User: The target is a GAF domain-containing protein from Sphingomonas.

Target sequence: MANRALRDAELRILNAPFEDRGWERAIEAIAEATGSHAAQLLGIGGPMLIPLNVFVGAPASYRHYIESAHLHGPCNWRVGSTTVPMAIQHEEHYQAYRLTHQTSDYDDAASEMDIPFGCQSAIVLDQNNLIGLALLRGRRDGPCDAEVLERFAHLRHQMGRAVQMQIALDGEASQLMIGNLDTLHGATVLLDRHGCIAALTPAAETMFADDRPLRLSGISVALQDRGENARLAASLARMLRNEVTGGVEQIRIGRSAQYPKGQWRLFVTRLPQRDDHGLGFEPHIALTIKAAG

Starting minibinder: RRRRRRRADDDDDDDEEEMEEIKEVFQKVFDVIREVRKMFKKEIEEKIKKLMEKDDDESRDVLEEIFDFLLKEIKEMISDFEEELKE

Modelled complex:
């Protein structure tokens, strides 16, 4: 395999947080450096279910399938075999997963897209969210051999560092926003595209006390009541998809015998989005919590 | 109770104005971060060029040092902008 392609991938990864379409170019370079048909950076979890899907090296027909969010849960042996951050799953792990799960829907999709082989690693893995890097290899490419796996191991480590750089950059921006939202806007929680807490005001911290009115679910926001939690999740999904005219919704939460209409007003606000593609770690939603009165 | 009636009629309008202020702050911070990224990109490109002059396992160690350096620089640069926004 060409050392120039490997060096190019290393440099594209380092630049990914700073260039227009930088993540797409990095993924493209990783596919090239490993002789792989395609590569993917896929985020799964949160209200959108698939908040991130950078898939390069595929014909336009494959792009339509991927963009339709027909990525499946337990049948997807790439996702399903991923259990340890930064560990590398490949054909041996896929085979083991297939022996204990029904995978035919994903097997058919992978065959149709000519990506039956590959390897992948979780770059971010937490209670509710996964971001994975994958090599997607066709029948002509074959399974990952030792050299491909060695190159992938190196490049996925650098991808992890570049993702940390993106998180640091967007996290510091989130802190700037909170510093400007503090006492003027009260109890505010900023959520990223993955549904994870990007930042919160000091007043918002008190809203998680005793898991009421808000509860932590990993690094995401949840509600104790299942019905109210389902309504919040639906509102977040609509906001992230830009399906709400005006970009603001109100939800009454904290219903009880003492507060039959709900003790709190929860405002879900869609925030302005950048024009360029990032990884979605920037704030996308503000949750503002006020007493109902 | 003129103020009470105004508040009842205006509560949704006041909330909408508050949320618009949040959106405006968000946009201003993104504009600042965009400028920070432009300046930092030039510095990164120079560091990468220096890395291209190395060709072995030590090049990998230098990449790790550059990632660590860049993470530190990002945090310092944004902290400086935070102080400027508060003036």
């Amino acid at each position: 395999m060409a050392n120039r392609a490997l060096r190019d991938a290393e440099l594209r990864i380092l630049n990914a947080p700073f260039e227009d379409r930088g993540w797409e170019r990095a993924i493209e370079a990783i596919a090239e450096a490993t002789g792989s048909h395609a590569a993917q950076l896929l985020g799964i979890g949160g209200p959108m279910l698939i908040p991130l899907n950078v898939f390069v090296g595929a014909p336009a027909s494959y792009r339509h399938y991927i963009e339709s969010a027909h990525l499946h849960g337990p049948c997807n042996w790439r996702v399903g075999s991923t259990t340890v951050p930064m560990a590398i799953q490949h054909e041996e792990h896929y085979q083991a997963y297939r022996l204990t799960h029904q995978t035919s829907d994903y097997d058919d999709a992978a065959s149709e897209m000519d990506i039956p082989f590959g390897c992948q690693s979780a770059i971010v893995l937490d209670q509710n969210n996964l971001i994975g890097l994958a090599l997607l290899r066709g029948r002509r490419d074959g399974p990952c051999d030792a050299e491909v796996l060695e190159r992938f191991a190196h490049l996925r480590h650098q991808m992890g560092r570049a993702v940390q750089m993106q998180i640091a950059l967007d996290g510091e921006a989130s802190q700037l926003m909170i510093g400007n939202l503090d006492t003027l806007h009260g109890a505010t929680v900023l959520l990223d595209r993955h549904g994870c807490i990007a930042a919160l005001t000091p007043a918002a911290e008190t809203m998680f006390a005793d898991d009421r009115p808000l509860r932590l679910s990993g690094i995401s926001v949840a509600l104790q009541d299942r019905g109210e939690n389902a309504r919040l999740a639906a509102s977040l999904a609509r906001m992230l998809r830009n399906e709400v005219t005006g970009g603001v919704e109100q939800i009454r939460i904290g219903r009880s015998a003492q507060y039959p209409k709900g003790q709190w007003r929860l405002f879900v606000t869609r925030l302005p989005q950048r024009d360029d593609h990032g990884l979605g770690f920037e704030p996308h939603i503000a949750l503002t919590i006020k007493a109902a009165g | 109770r003129r103020r009470r009636r105004r508040r009842a009629d205006d509560d949704d309008d006041d909330d909408e104005e508050e949320m618009e202020e949040i959106k405006e702050v968000f946009q201003k911070v993104f504009d600042v971060i965009r400028e920070v990224r432009k300046m930092f990109k030039k510095e990164i490109e120079e560091k990468i060029k220096k890395l291209m002059e190395k060709d072995d396992d030590e090049s990998r160690d230098v990449l790790e040092e550059i990632f660590d350096f860049l993470l530190k620089e990002i945090k310092e640069m944004i902290s400086d902008f935070e102080e400027e926004l508060k003036e």

Model: All structures and binding changes here are computed predictions, not measurements.

User: How does D11E/D14E/E18I affect the binder's recognition of the target?

Model: Predicted recognition improves greatly. On binder helix 1, I18 trades a salt bridge with target K290 for packing against F267, plausibly a better match for that aromatic strand residue. Binder E14, longer than aspartate, takes over from D15 in pairing with target R265, while binder E11 only grazes target Q250. No edit earns the credit alone, and together they make the template.

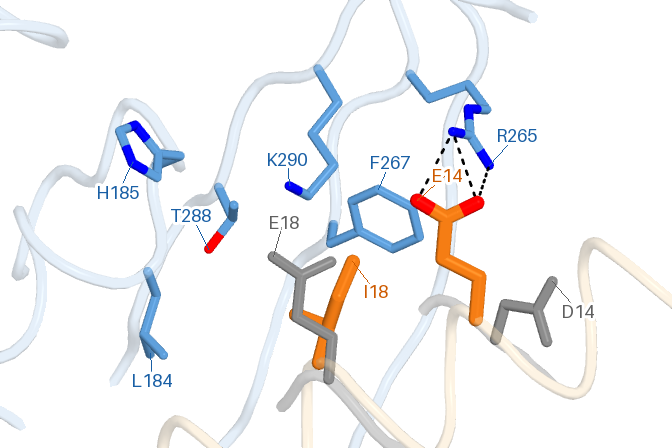
E18I and D14E near target R265, F267 and K290, with old side chains gray, new ones orange and target residues blue. Here and below, any dashes link polar atoms that lie close in one sampled model; the discussion ignores those that don't recur across predictions.

User: True or false: I33M/F67E would cost the binder some binding.

Model: False; predicted binding holds about level. On helix 1, M33 keeps target A173 and adds L169. On helix 2, E67 gives up phenylalanine's packing on target L14, Q158 and A162 but forms a salt bridge with R161, which binder E64 loses. Gains and losses may cancel. The template stays.

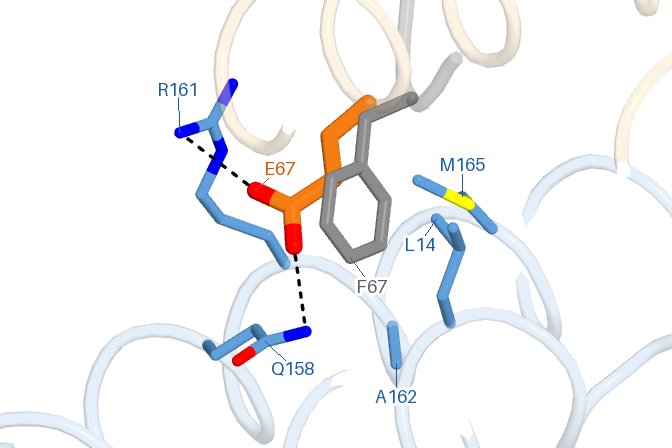
F67E beside target L14, R161 and M165.

User: Is the F67W/E82Y variant worse at binding than the template?

Model: No, it is predicted to be better. W67 leaves target Q158 and A162, but its larger ring spans L14, F18, R161 and M165. Near the end of helix 2, Y82 keeps target L176 and adds packing and a hydrogen bond with N180. Either aromatic could be responsible, and both join the template.

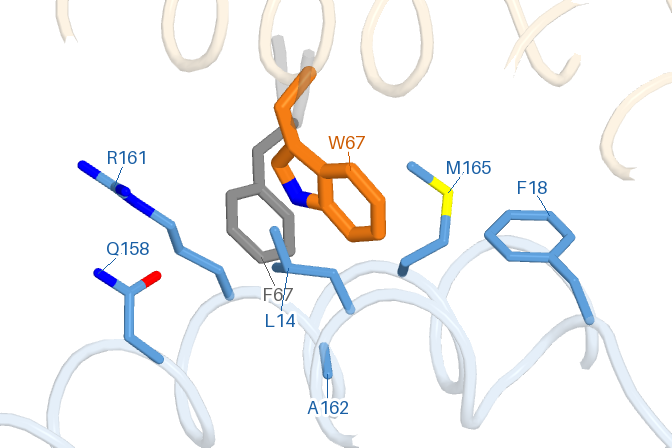
F67W among target L14, F18, R161 and M165.

User: Is binding preserved, improved or reduced following R34E/R37N/W67D?

Model: Sharply reduced, by prediction. On helix 1, E34 ends a like-charge approach to target R274 but finds no partner. N37 loses arginine's salt bridge to target D20 and hydrogen bond to the E19 backbone. D67 pairs with target R161 but abandons L14, F18 and M165. The earlier variant tolerates an acid at 67, so charge there is probably not the whole explanation. The template stands.

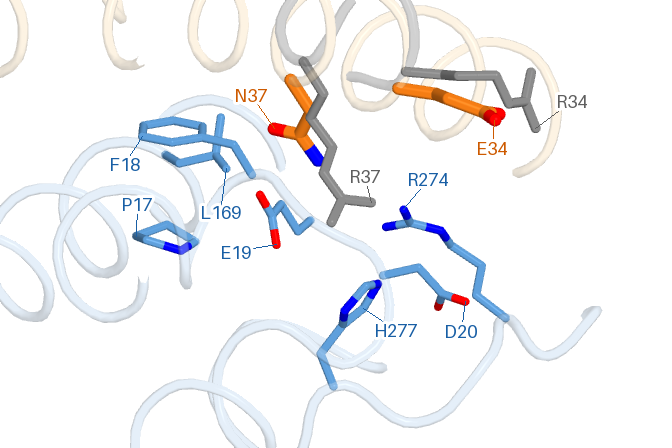
R37N and R34E near target F18, E19, D20 and R274.

User: Does F30N/M52R weaken or strengthen the association?

Model: Neither, in the prediction. On helix 1, N30 keeps target R274 but loses M177, and R52 only brushes target L11, where methionine packs against both E10 and L11. Those hydrophobic side chains seem dispensable here, but the template is unchanged.

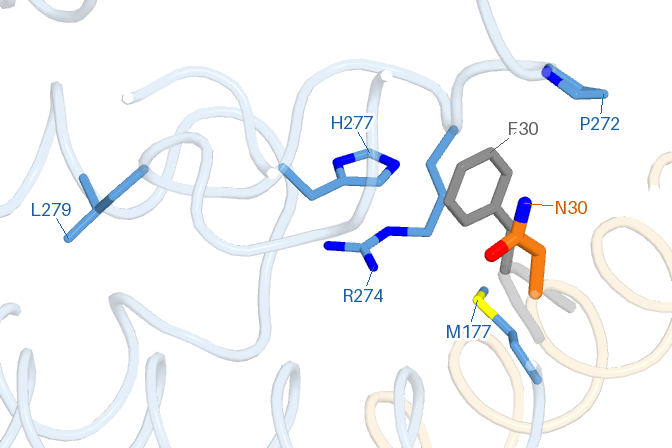
F30N near target M177 and R274.

User: Explain briefly how K41Y/E45Y/M52Y changes binding.

Model: It badly erodes predicted binding. Along helix 1, Y41 adds target N15 but forfeits lysine's salt bridge with E19. Y45 adds target L11, and Y52 adds target R7. Binder R37 and E64 also lose their salt bridges, so the extra aromatic packing may not repay the lost charge pairing. The edits are dropped.

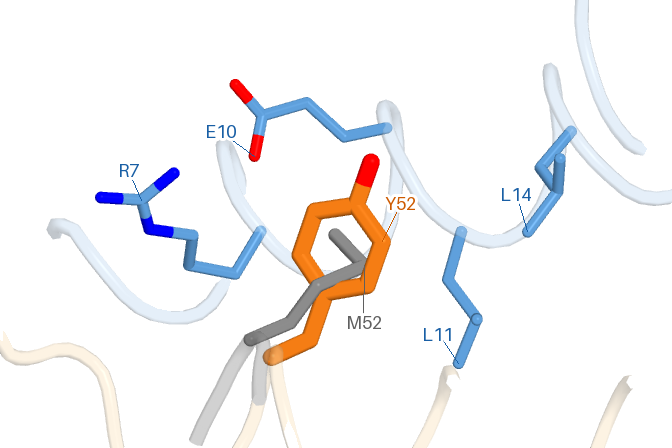
M52Y beside target R7, E10 and L11.

User: What does V25K/Q27R/E45P do to recognition?

Model: Predicted recognition suffers heavily, and the binder shifts position. K25 leaves valine's site against target N180 and L181 for L184. R27, like glutamine, hardly reaches target P272, and P45 loosens the contact with target N15. Charge at a hydrophobic site and a proline within helix 1 are both plausible causes. The template remains.

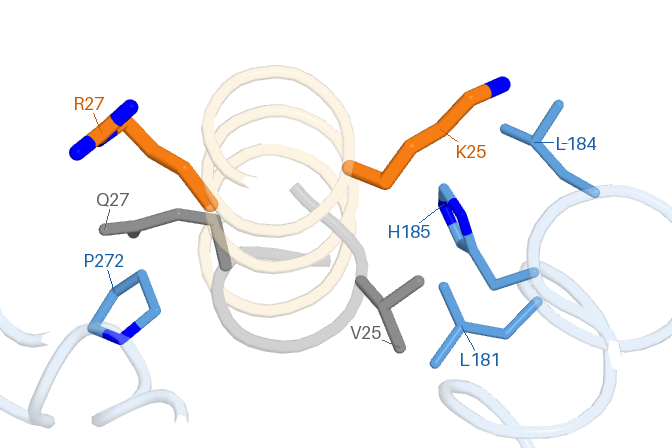
V25K and Q27R near target L181, L184 and P272, with the old binder overlaid on the new pose.

User: True or false: M19F/E64D would cost some binding.

Model: False; binding is predicted to be retained. On helix 1, F19 keeps methionine's target partners V248 and T269 and adds G247. On helix 2, D64 preserves the salt bridge to target R161 and hydrogen-bonds to H157. Each keeps the old side chain's chemical role, which may explain the tie. The template stays.

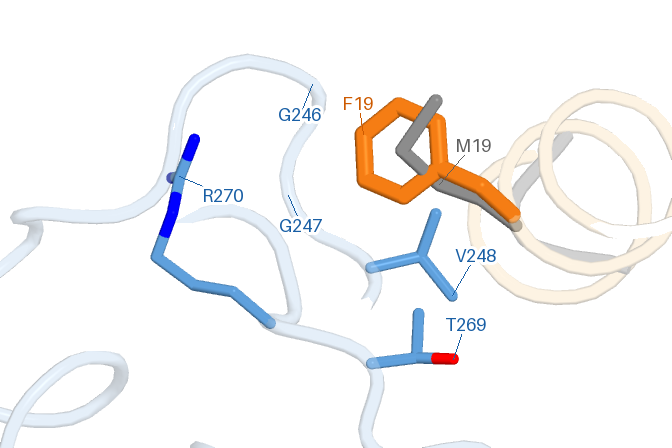
M19F against target G247, V248 and T269.

User: Does F30N/E45L bind worse than the template?

Model: Yes, worse in the prediction. N30 again loses target M177, though it hydrogen-bonds to the P272 backbone. L45 moves from target N15 to L14 and F18. Since F30N is tolerated alongside M52R, suspicion falls on E45L, perhaps because glutamate better suits the polar target N15. Neither edit is kept.

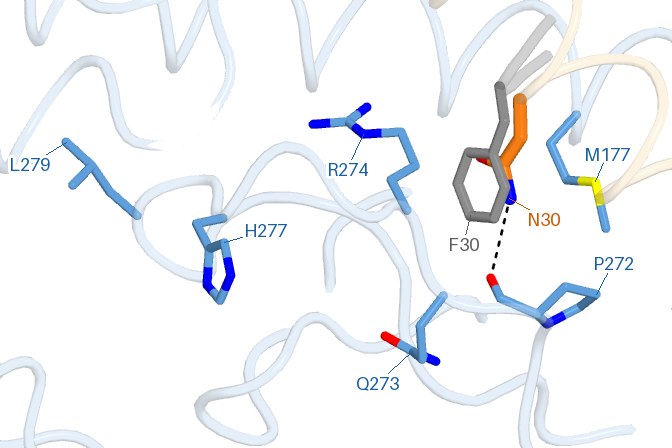
F30N near target M177, P272 and R274.

User: Following D55G/L71K, is binding preserved, improved or reduced?

Model: Predicted binding is greatly reduced. Binder loop position 55 has no lasting target contact before or after. On helix 2, leucine 71 rests against target Q164 and M165, whereas lysine scarcely meets M165. Losing that hydrophobic fit is the likelier cause, although glycine could also loosen the loop. The template stands.

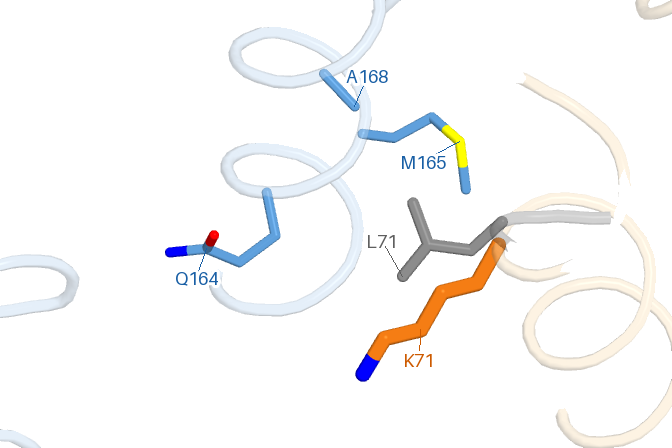
L71K beside target Q164 and M165.

User: Does I18N/L63D strengthen or weaken the association?

Model: It weakens the predicted association greatly. Binder I18 packs against target H185, F267 and K290, while asparagine only skims K290. On helix 2, D63 loses leucine's contact with target L14 and sits near the like-charged E10. Both edits put polar groups on apparently hydrophobic sites, and both are discarded.

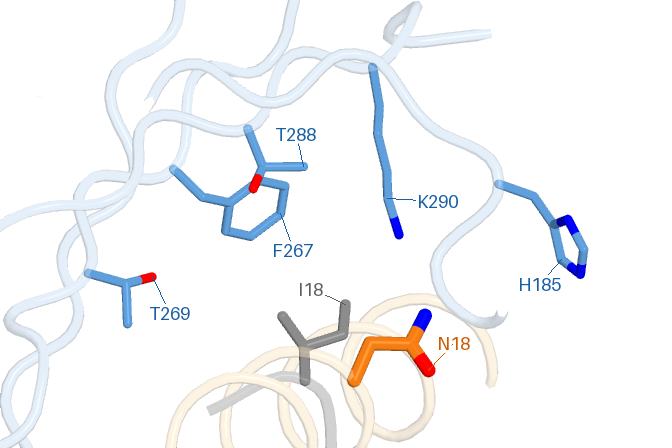
I18N near target H185, F267 and K290.

User: How does D15Y/V29L/I33V change binding?

Model: Predicted binding falls steeply. On helix 1, Y15 adds packing with target V248 but loses aspartate's hydrogen bond to Q250. L29 loses target L176, and the shorter V33 no longer reaches target A173. Keeping 29 and 33 hydrophobic may not suffice if their shapes fit poorly. The template is unchanged.

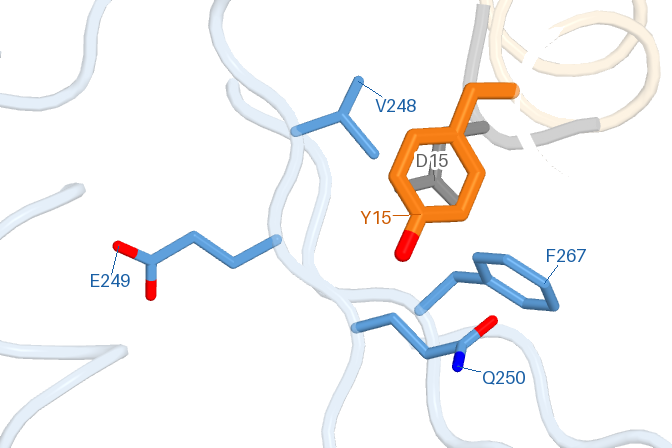
D15Y beside target V248, Q250 and F267.

User: How is recognition affected by V25L/V29T?

Model: It is predicted to suffer greatly. Binder L25 keeps target L181 but swaps N180 for M177. Binder T29, valine-sized but polar, keeps target M177 and loses A173 and L176. This helical stretch of the target seems particular about both size and polarity, so the template keeps its valines.

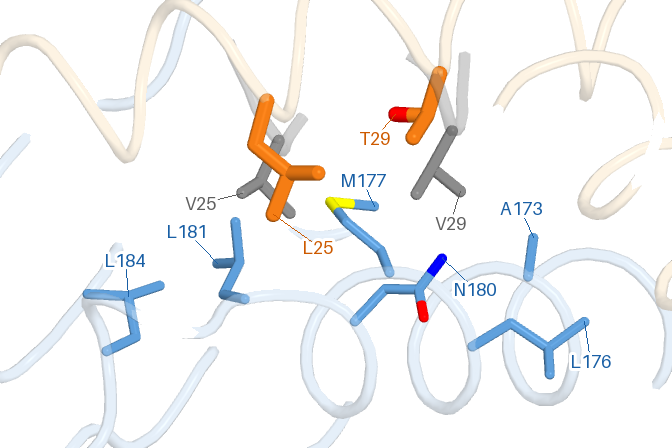
V25L and V29T along target A173, L176, M177, N180 and L181.

User: True or false: E14M/K23H would cost some binding.

Model: False; predicted binding is about the same. On helix 1, M14 exchanges the salt bridge with target R265 for packing on F267, so that bridge looks replaceable. H23 keeps target P272, adds L271 and hydrogen-bonds to the R270 backbone. The template stays.

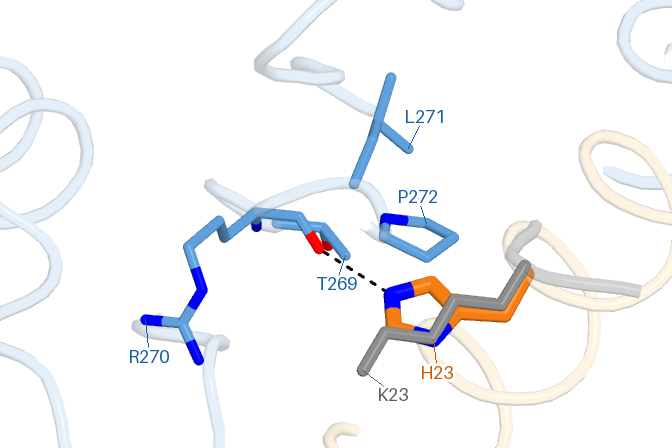
K23H beside target R270, L271 and P272.

User: Is F26W/R37T a worse binder than the template?

Model: Yes, it is predicted to be worse, with a shifted pose. On helix 1, W26 keeps target M177, L271, P272 and P283, loses L190, and adds A173, E282 and a hydrogen bond to the P272 backbone. T37, like the earlier asparagine, keeps target F18 but loses E19 and D20. The bulkier ring may displace the helix, or arginine may be missed. Neither edit is kept.

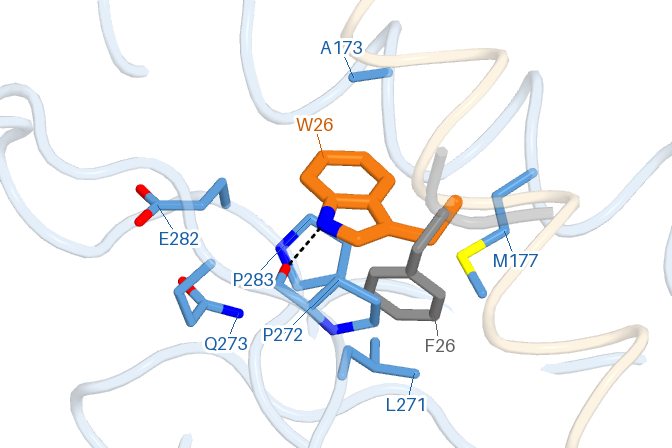
F26W among target M177, L271, P272 and P283.

User: Is binding preserved, improved or reduced with I22T/I33M?

Model: Improved, by prediction. On helix 1, T22 keeps target L181 but loses H185 and A286, which does not explain a gain. M33 again reaches target L169 as well as A173. That reach may help, and F67E could have masked it earlier, but neither edit is tested alone. Both enter the template.

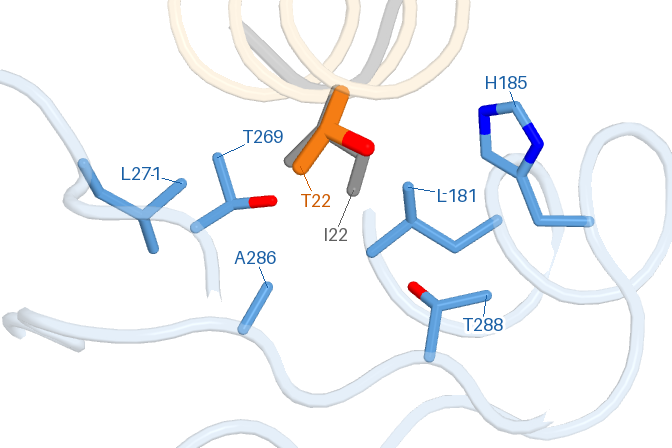
I22T near target L181, H185 and A286.

User: Which design is best overall?

Model: The template from that step, D11E/D14E/E18I/I22T/I33M/F67W/E82Y. Its modelled interface is confident, and it is predicted to bind far better than the start.

Final sequence: RRRRRRRADDEDDEDEEIMEETKEVFQKVFDVMREVRKMFKKEIEEKIKKLMEKDDDESRDVLEEIWDFLLKEIKEMISDFYEELKE

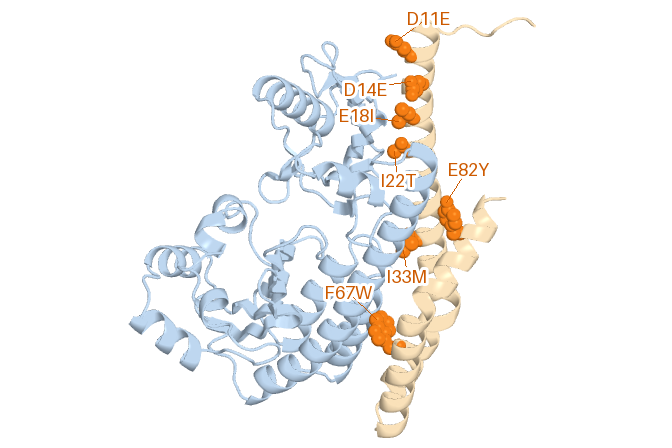
The final complex, with the target pale blue, the binder pale orange and side chains that differ from the start as orange spheres.

User: What does this target want from a binder?

Model: The predictions favor well-fitted hydrophobic side chains on both helices, though grouped edits leave individual roles uncertain. On helix 1, that means I18 against target F267, V25 against L181, F26 against L271 and P272, V29 against L176 and M177, and M33 reaching L169. On helix 2, they favor W67 across target L14, F18 and M165, L71 against M165, and Y82 against L176 and N180.

Among polar contacts, they favor keeping binder D15 with target Q250, R37 with D20, K41 with E19, E45 with N15, and an acid at 64 with R161. Binder positions 14, 19, 23 and 30 look more forgiving, and 22 accepts threonine.

The predictions argue against polar or charged residues at binder positions 18, 25, 29, 63 and 71, extra bulk at 25, 26 and 29, shortening 33 or 37, and tyrosine, proline or leucine at 45.